The target was dihydrofolate reductase from Marinicella.

Target sequence: MKITLIAAMDRQQLIGKDNQLPWHLPADLQFFKQQTMGKTLLMGRKTCESLPFALPGRENWVLSRNPSFHRKGFTTITDLNALPEVDELMVIGGAKIYQLMLPQATHMIITRIQAELSGDTHFPEVNWAAWQVDRLTNHPPAVDHPDWAFDFVFYRRVND

Starting binder sequence: MSYDDLTDDERDGLRAYRKYLRALKKSPKEAKRLSIVVLLLPDEILEKVKKYAAEHPDDDDDD

Folding the sequences together gives this model.
């Protein structure tokens, strides 16, 4: 099974501030939609609660240790053995879920924002030498993101 | 097209879109937060809710 971590982060691997994104990048949100549409998504409870509803066109799965956690449009599991057998599982956050899934991840799709911002939540430490860049798309500053360049970077885990 | 013709996903999308439009008038921070959800809607749903909202002004909104 292909396990892909999808995230956006700054140069310090910041992913969040006060349970929100510390940036506004419409192009990144559109990219996220494109990459996740039709896929099975795995998220933690806080990420689930940050959404007003389950993301349409995608299978929304929540890992929560509380078996009573239920929300319309989401499938709740209490351990990873209950995950469906799918071609690709997209891990969409938050930080604890990224940390849990990183050892099993085969791919990453990372938006690298060329900035150093303030926040409270970071992507887990990664041994980047174990990962190969398959593809990179550079996006210089533009009208809809005048302050930051960013790259979409596709990583694959290197097994020798 | 009437509200009853919308699917549940389309109704959820419409509610989010109208909250976003109201926030654009009053709260840039709230509008930024709400735009995340609107942009993540499937394109066909987003286009349909935009059309519906243009044809059916929100009854309770502050102008």
């Amino acid at each position: 099974m292909k396990i892909t971590l999808i995230a956006a982060m700054d140069r310090q691997q910041l992913i969040g501030k006060d349970n929100q994104l510390p940036w506004h990048l419409p192009a990144d949100l559109q990219f996220f939609k494109q990459q996740t549409m039709g896929k099975t998504l795995l998220m933690g409870r806080k990420t689930c609660e940050s959404l007003p509803f389950a993301l349409p066109g995608r299978e929304n799965w929540v890992l929560s240790r509380n078996p009573s956690f239920h929300r319309k449009g989401f499938t709740t599991i209490t351990d990873l053995n209950a995950l469906p057998e799918v071609d690709e599982l997209m891990v969409i956050g938050g930080a604890k879920i990224y940390q849990l899934m990183l050892p099993q991840a085969t791919h990453m799709i990372i938006t690298r924002i060329q900035a150093e911002l303030s926040g409270d939540t970071h992507f887990p430490e990664v041994n980047w030498a174990a990962w190969q860049v398959d593809r990179l798309t550079n996006h210089p500053p533009a009208v809809d993101h005048p302050d930051w360049a960013f790259d979409f970077v596709f990583y694959r885990r290197v097994n020798d | 097209m009437s509200y009853d013709d919308l699917t549940d996903d389309e109704r959820d999308g419409l509610r989010a879109y109208r909250k976003y439009l109201r926030a654009l008038k009053k709260s840039p921070k709230e509008a930024k937060r709400l735009s995340i959800v609107v942009l993540l809607l499937p394109d066909e749903i987003l286009e349909k809710v935009k059309k519906y909202a243009a044809e059916h002004p929100d009854d309770d909104d502050d102008d």

All structures and binding effects described here were computed rather than measured, so however reasonable they seem, they remain predictions.

## Variant 1: D43S

Asp43, in the binder's third helix, formed a salt bridge with the target's Lys33. Swapping it for serine was predicted to impair binding, and the starting design was kept. The model could not place this variant reliably. Serine is short and neutral, so the loss of a negative charge beside Lys33 was a likely cause.

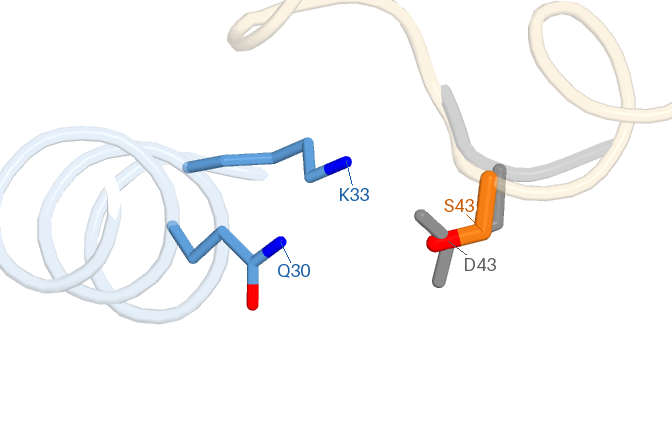
D43S near the target's Gln30 and Lys33, with the old side chain in gray, the new one in orange and target residues in blue. These views use one predicted model apiece and draw its polar contacts as dashes; a bond that most other predictions lack is treated as absent in the text.

## Variant 2: K32L/L39K

In the binder's second helix, Lys32 lay against the target's His24, while Leu39 touched Pro26 and Leu29 and made a backbone hydrogen bond to Lys33. The variant underperformed in silico, with no dependable binding geometry. A charged lysine probably suited the nonpolar Pro26 and Leu29 poorly, though either swap could have been responsible.

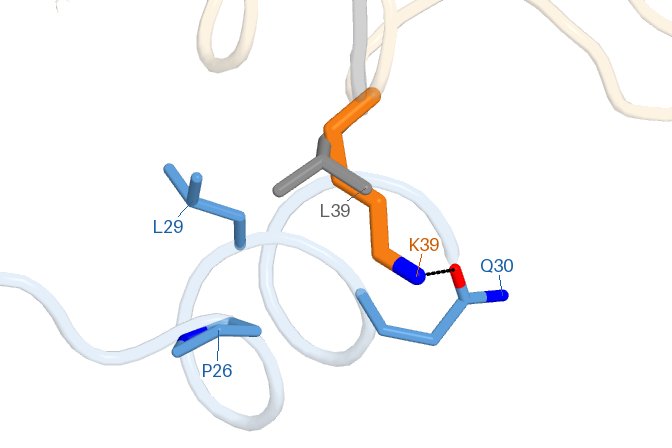
L39K with the target's Pro26, Leu29 and Gln30.

## Variant 3: L40F

Leu40, at the end of the binder's second helix, sat among the target's Leu29, Phe32 and Leu55, and its backbone hydrogen-bonded to Arg58. Phenylalanine brought a large predicted loss and left the binder's position uncertain. The ring is hydrophobic too, so its greater bulk and different shape were the likelier problem.

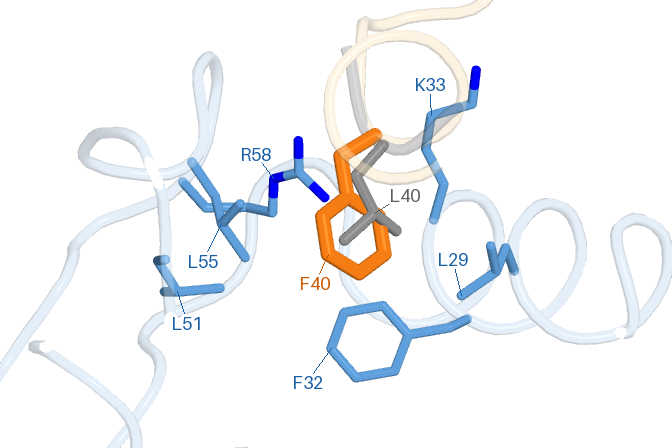
L40F among the target's Leu29, Phe32, Lys33, Leu51, Leu55 and Arg58.

## Variant 4: I36M/D43E

The binder's Ile36, in the second helix, rested on the target's Leu29, and Asp43 paired with Lys33. Predicted binding was essentially unchanged, and the swaps were not adopted. Met36 reached His24 and Pro26 as well as Leu29, whereas Glu43 only grazed Gln30 and Lys33. Wider packing may have offset the lost salt bridge, or keeping a negative charge nearby may have been enough.

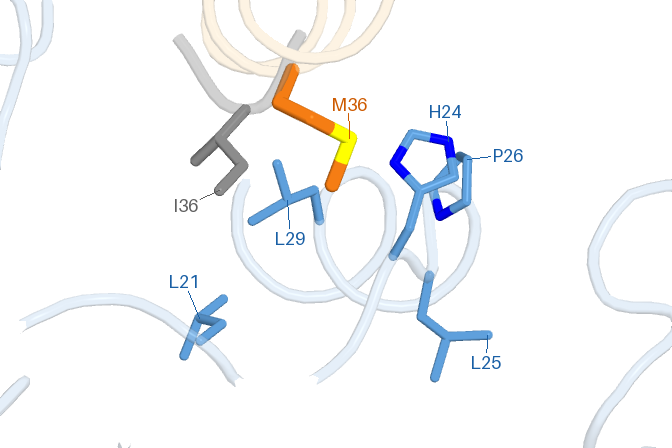
I36M with the target's Leu21, His24, Leu25, Pro26 and Leu29.

## Variant 5: R33Y/D43N

Arg33 of the binder's second helix contacted the target's Gln20, and Asp43 had its salt bridge to the target's Lys33. This pair was predicted to bind worse, and no clear arrangement of the complex emerged. Asparagine resembles aspartate in size but lacks its charge, which fit the result with serine, although Tyr33 may also have contributed.

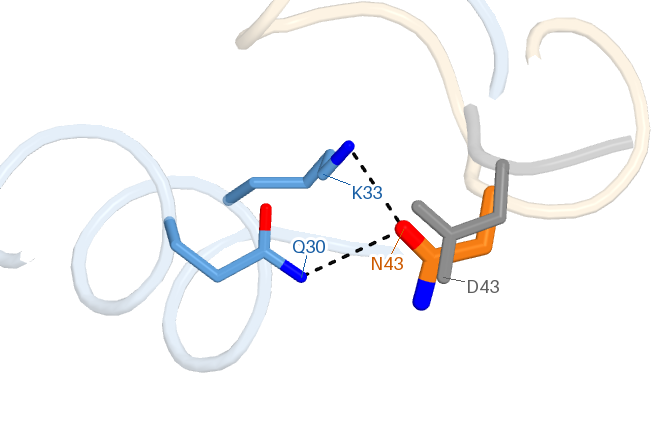
D43N beside the target's Gln30 and Lys33.

## Variant 6: L39I

The binder's Leu39 touched the target's Pro26 and Leu29, with a backbone hydrogen bond to Lys33. Isoleucine was predicted to improve binding greatly, and the variant became the best design so far. Ile39 kept those contacts and added Gln30, while its neighbor Leu40 now also leaned on the target's Lys33. Branching closer to the backbone probably let this end of the helix sit more snugly, with no change in size or polarity.

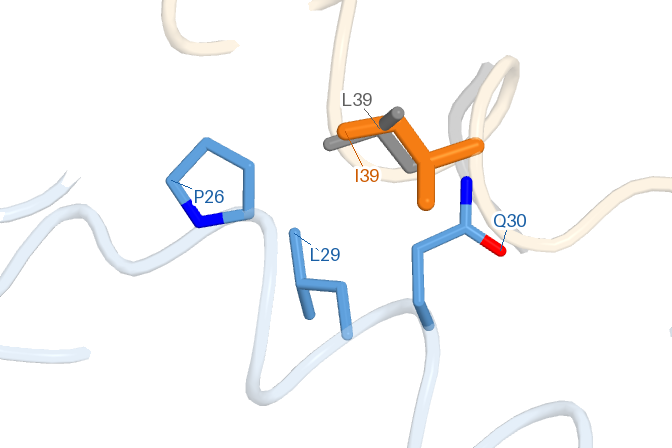
L39I against the target's Pro26, Leu29 and Gln30.

## Variant 7: P42Y

Pro42, in the loop between the binder's second and third helices, lay against the target's Met37 and Pro56. With tyrosine there, the binder was much less likely to bind, by the model, which settled on no trustworthy placement. Proline's compact, rigid ring may have both fitted this surface and held the loop in shape.

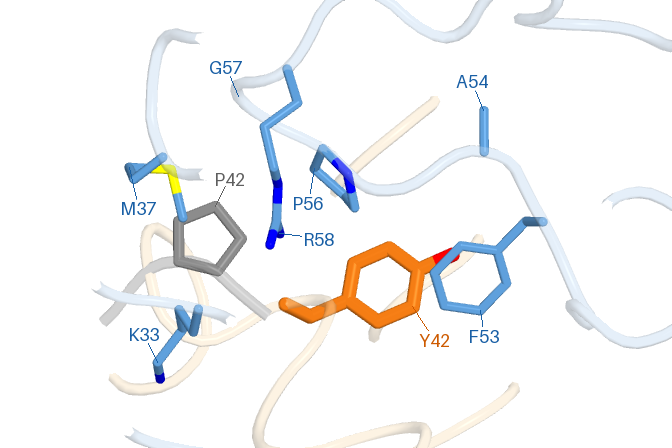
P42Y laid onto the earlier design's pose, with the target's Lys33, Met37, Phe53, Ala54, Pro56, Gly57 and Arg58.

## Variant 8: V37I/E47A

Val37, in the binder's second helix, touched the target's Pro52 and Phe53, while Glu47 in the third helix had no lasting contact with the target. The variant outperformed the best design so far in silico, and both swaps were carried forward. Ile37 met the same residues, and Ala47 stayed out of the interface. An extra methyl group may have filled the space by Phe53 better, or alanine may have steadied its helix; the two were never tested apart.

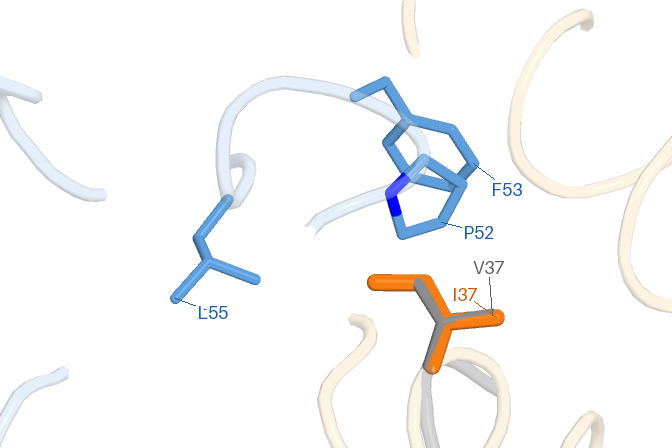
V37I with the target's Pro52, Phe53 and Leu55.

## Variant 9: A16V/P42K

Ala16, in the binder's first helix, sat against the target's Phe53, and Pro42 against Met37 and Pro56. The swaps were predicted to impair binding severely, and the model was unsure where the binder belonged. Valine may have crowded Phe53, and lysine, like tyrosine, removed proline's constraint on the loop. Their separate effects were unknown.

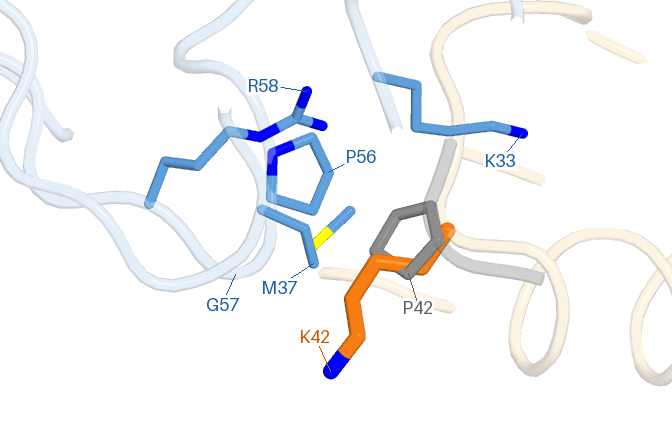
P42K near the target's Lys33, Met37, Pro56, Gly57 and Arg58.

## Variant 10: S35Q

Ser35, in the binder's second helix, only brushed the target's His24. Glutamine gave a predicted loss and was dropped. The longer side chain did lie against His24 and hydrogen-bond to it, so the contacts did not explain the result.

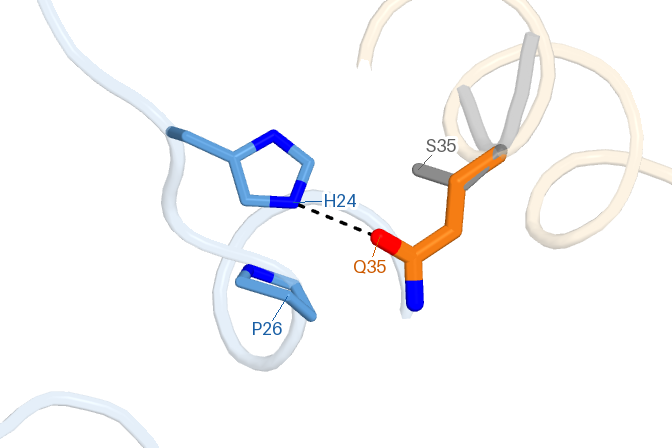
S35Q beside the target's His24 and Pro26.

## Variant 11: D8Y

Asp8, in the binder's first helix, made only glancing contact with the target's Lys72. The tyrosine variant was predicted to bind far worse. Tyr8 found no stable partner on the target. Even a loosely placed negative charge may have helped near Lys72, though so faint a contact hardly accounted for the size of the effect.

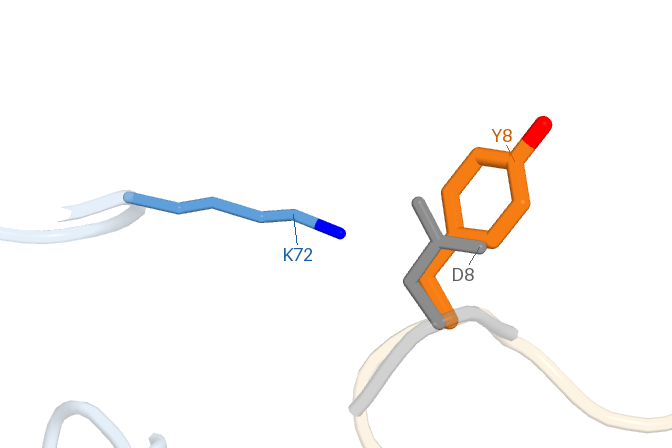
D8Y and the target's Lys72.

## Variant 12: L40E/D43Q

The binder's Leu40 was nestled among the target's Leu29, Phe32, Lys33 and Leu55, with a backbone hydrogen bond to Arg58, and Asp43 paired with Lys33. Together the swaps underperformed by a wide margin in silico. Glu40 formed a salt bridge with Arg58 and touched Lys33, Phe53 and Leu55, but left Leu29 and Phe32. Gln43 held no steady contact.

The rest of the interface shifted too. The binder's Asp12 traded Phe53 for a salt bridge to Lys72, its Ile36 moved from Leu29 to Pro52, its Arg33 met Gln20, and its Asp9 lost Pro56. The new charge pairs apparently could not make up for the lost hydrophobic fit and the missing charge at position 43.

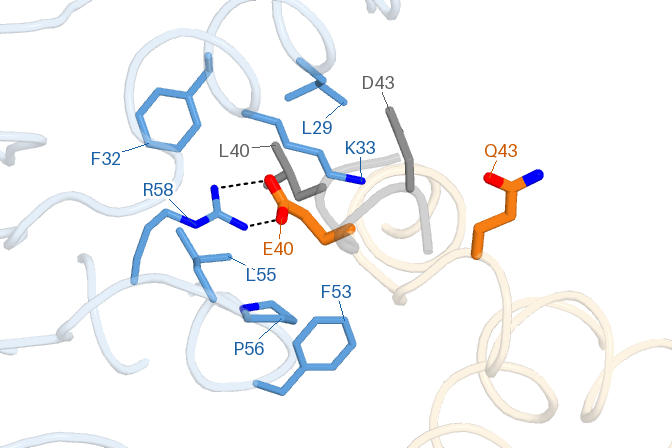
L40E/D43Q with the target's Leu29, Phe32, Lys33, Phe53, Leu55, Pro56 and Arg58.

## Variant 13: L40I

This swap changed only the branching of the binder's Leu40, which contacted the target's Leu29, Phe32, Lys33 and Leu55. The result was a large predicted loss. Ile40 kept Leu29, Leu55 and the backbone hydrogen bond to Arg58, but no longer reached Phe32 or Lys33. Taken with phenylalanine and glutamate, this suggested that the pocket needed leucine's particular shape, even though the same swap had been favored at position 39.

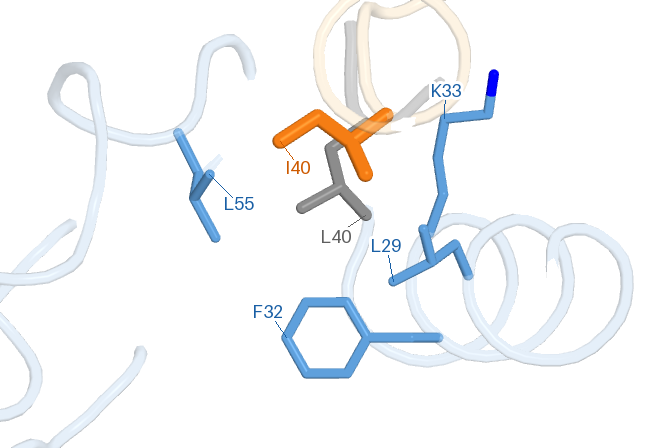
L40I among the target's Leu29, Phe32, Lys33 and Leu55.

## Variant 14: D12I/G13A

In the binder's first helix, Asp12 rested on the target's Phe53 and Gly13 just skimmed it. The model rated this variant far less likely to bind. Ile12 still touched Phe53, while Ala13 had no persistent contact. These small contact changes left the outcome largely unexplained, but making this face bulkier and more hydrophobic brought no predicted benefit.

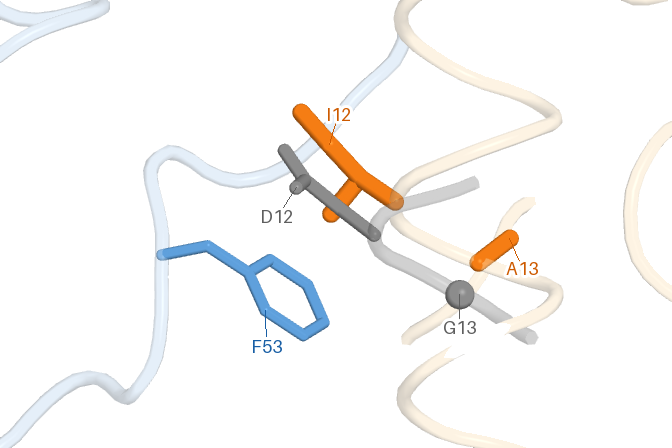
D12I/G13A beside the target's Phe53.

## Variant 15: D9F

The binder's Asp9, also in the first helix, lay against the target's Pro56. Phenylalanine was predicted to impair binding sharply, and the variant could not be positioned with confidence. Aromatic rings often stack well on proline, but here there may have been too little room, or the aspartate's charge may have mattered.

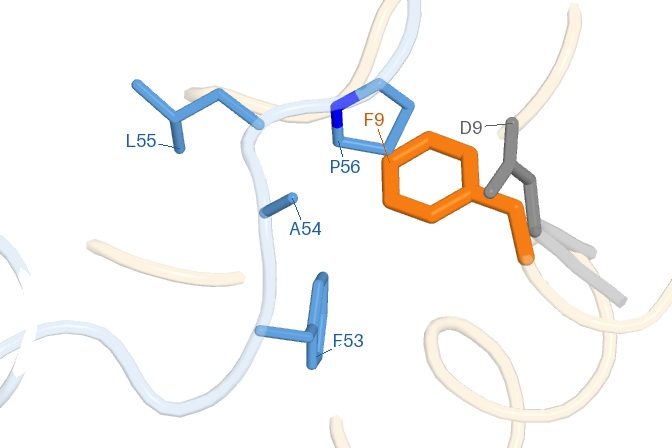
D9F laid onto the earlier design's pose, with the target's Phe53, Ala54, Leu55 and Pro56.

## Variant 16: D12N/D59E

The binder's Asp12 touched the target's Phe53, whereas Asp59, in the binder's acidic tail, had no regular contact with the target. The pair gave a predicted gain, and both swaps entered the best design so far. Asn12 stayed on Phe53 and Glu59 remained unengaged. In this design the binder's Asp8 also formed a salt bridge with Lys72. A neutral amide may have suited the aromatic ring better than a carboxylate while staying small and polar, but neither swap was tested alone.

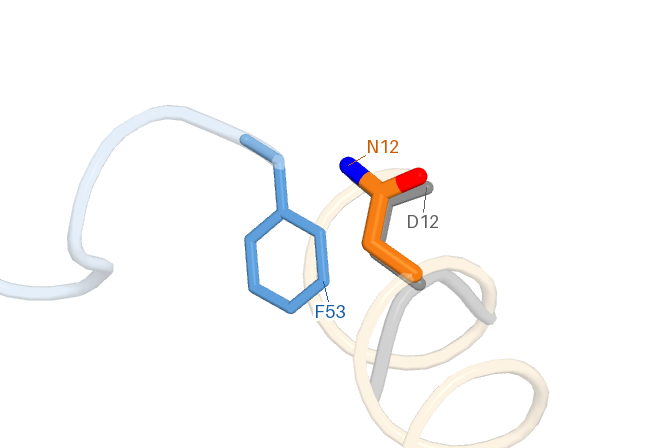
D12N next to the target's Phe53.

## Variant 17: A16K/I45N

The binder's Ala16 contacted the target's Phe53, and Ile45, in the third helix, contacted Pro56. This variant was predicted to bind much worse, and its placement was unresolved. Lysine, like valine before it, may have been too large for the gap by Phe53, while asparagine removed a nonpolar partner for Pro56. Either could have caused the drop.

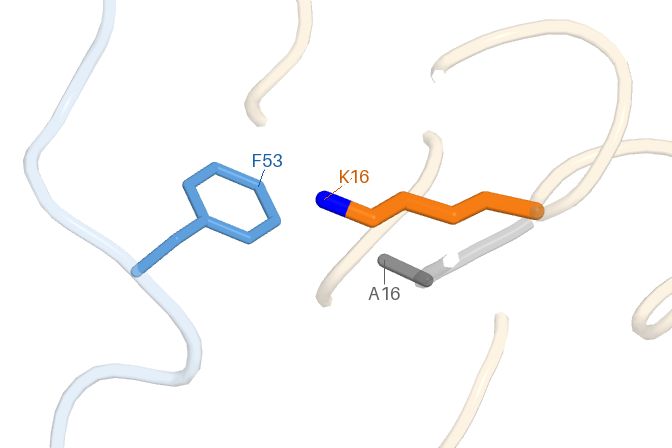
A16K and the target's Phe53.

## Variant 18: D8E/N12D

The binder's Asp8 formed a salt bridge with the target's Lys72, and Asn12 lay on Phe53. Lengthening the first and returning the second to aspartate underperformed in silico, so neither swap was kept. Both contacts survived, but the binder's Leu41 lost touch with Pro56. The result was consistent with a preference for neutral asparagine beside Phe53, although the longer Glu8 could also have shifted the binder.

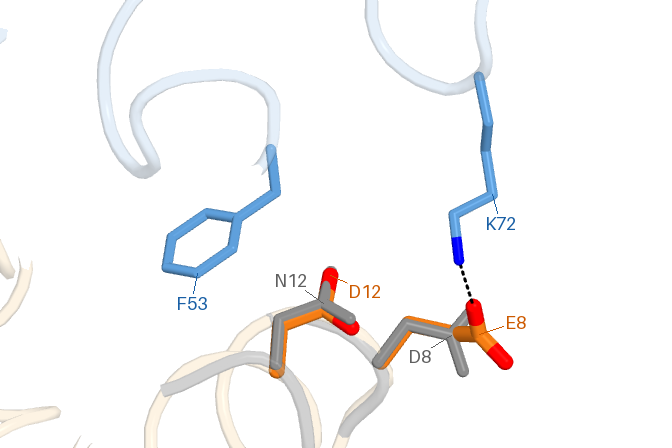
D8E/N12D with the target's Phe53 and Lys72.

## The best design

Variant 16 was the best design overall, carrying D12N/V37I/L39I/E47A/D59E. It was predicted to bind far better than the starting design, with a confidently modelled interface.

Final binder sequence: MSYDDLTDDERNGLRAYRKYLRALKKSPKEAKRLSIIVILLPDEILAKVKKYAAEHPDEDDDD

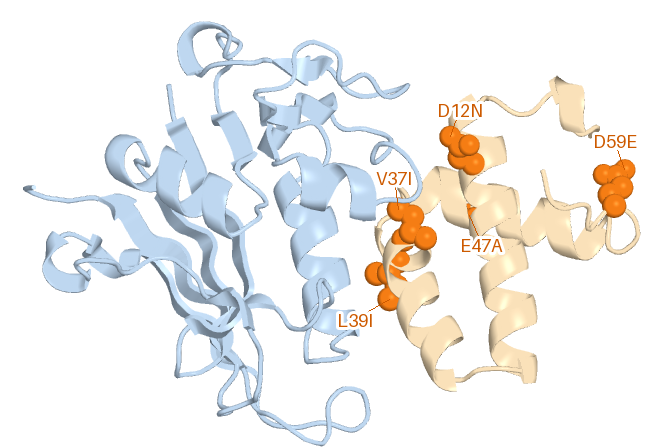
The final complex, with the target in pale blue, the binder in pale orange and the side chains that differ from the start as orange spheres.

## What the predictions favored

The predictions favored a closely fitted aliphatic core at the end of the binder's second helix. Position 40 needed leucine against the target's Leu29, Phe32, Lys33 and Leu55. Isoleucine was preferred at 39, over Pro26, Leu29 and Gln30, and was part of a predicted gain at 37, by Pro52 and Phe53. Backbone hydrogen bonds from binder residues 39 and 41 to Lys33, and from 40 to Arg58, accompanied this core.

Around it, the favored design kept Pro42 against the target's Met37 and Pro56, and nonpolar Leu41 and Ile45 on Pro56. Its first helix presented small residues, with Asp9 at Pro56 and Asn12 and Ala16 at Phe53, though the evidence at 12 and 16 came from paired swaps. At the edges, Asp43 and Asp8 paired with the target's Lys33 and Lys72.

The predictions argued against aromatic rings at binder positions 8, 9, 40 and 42, against removing the negative charge at 43 and, less certainly, against charge at 39 or 40 and extra bulk at 16. An added hydrogen bond or salt bridge did not by itself bring a predicted gain. The gains came with modest changes in shape or charge that preserved the existing fit.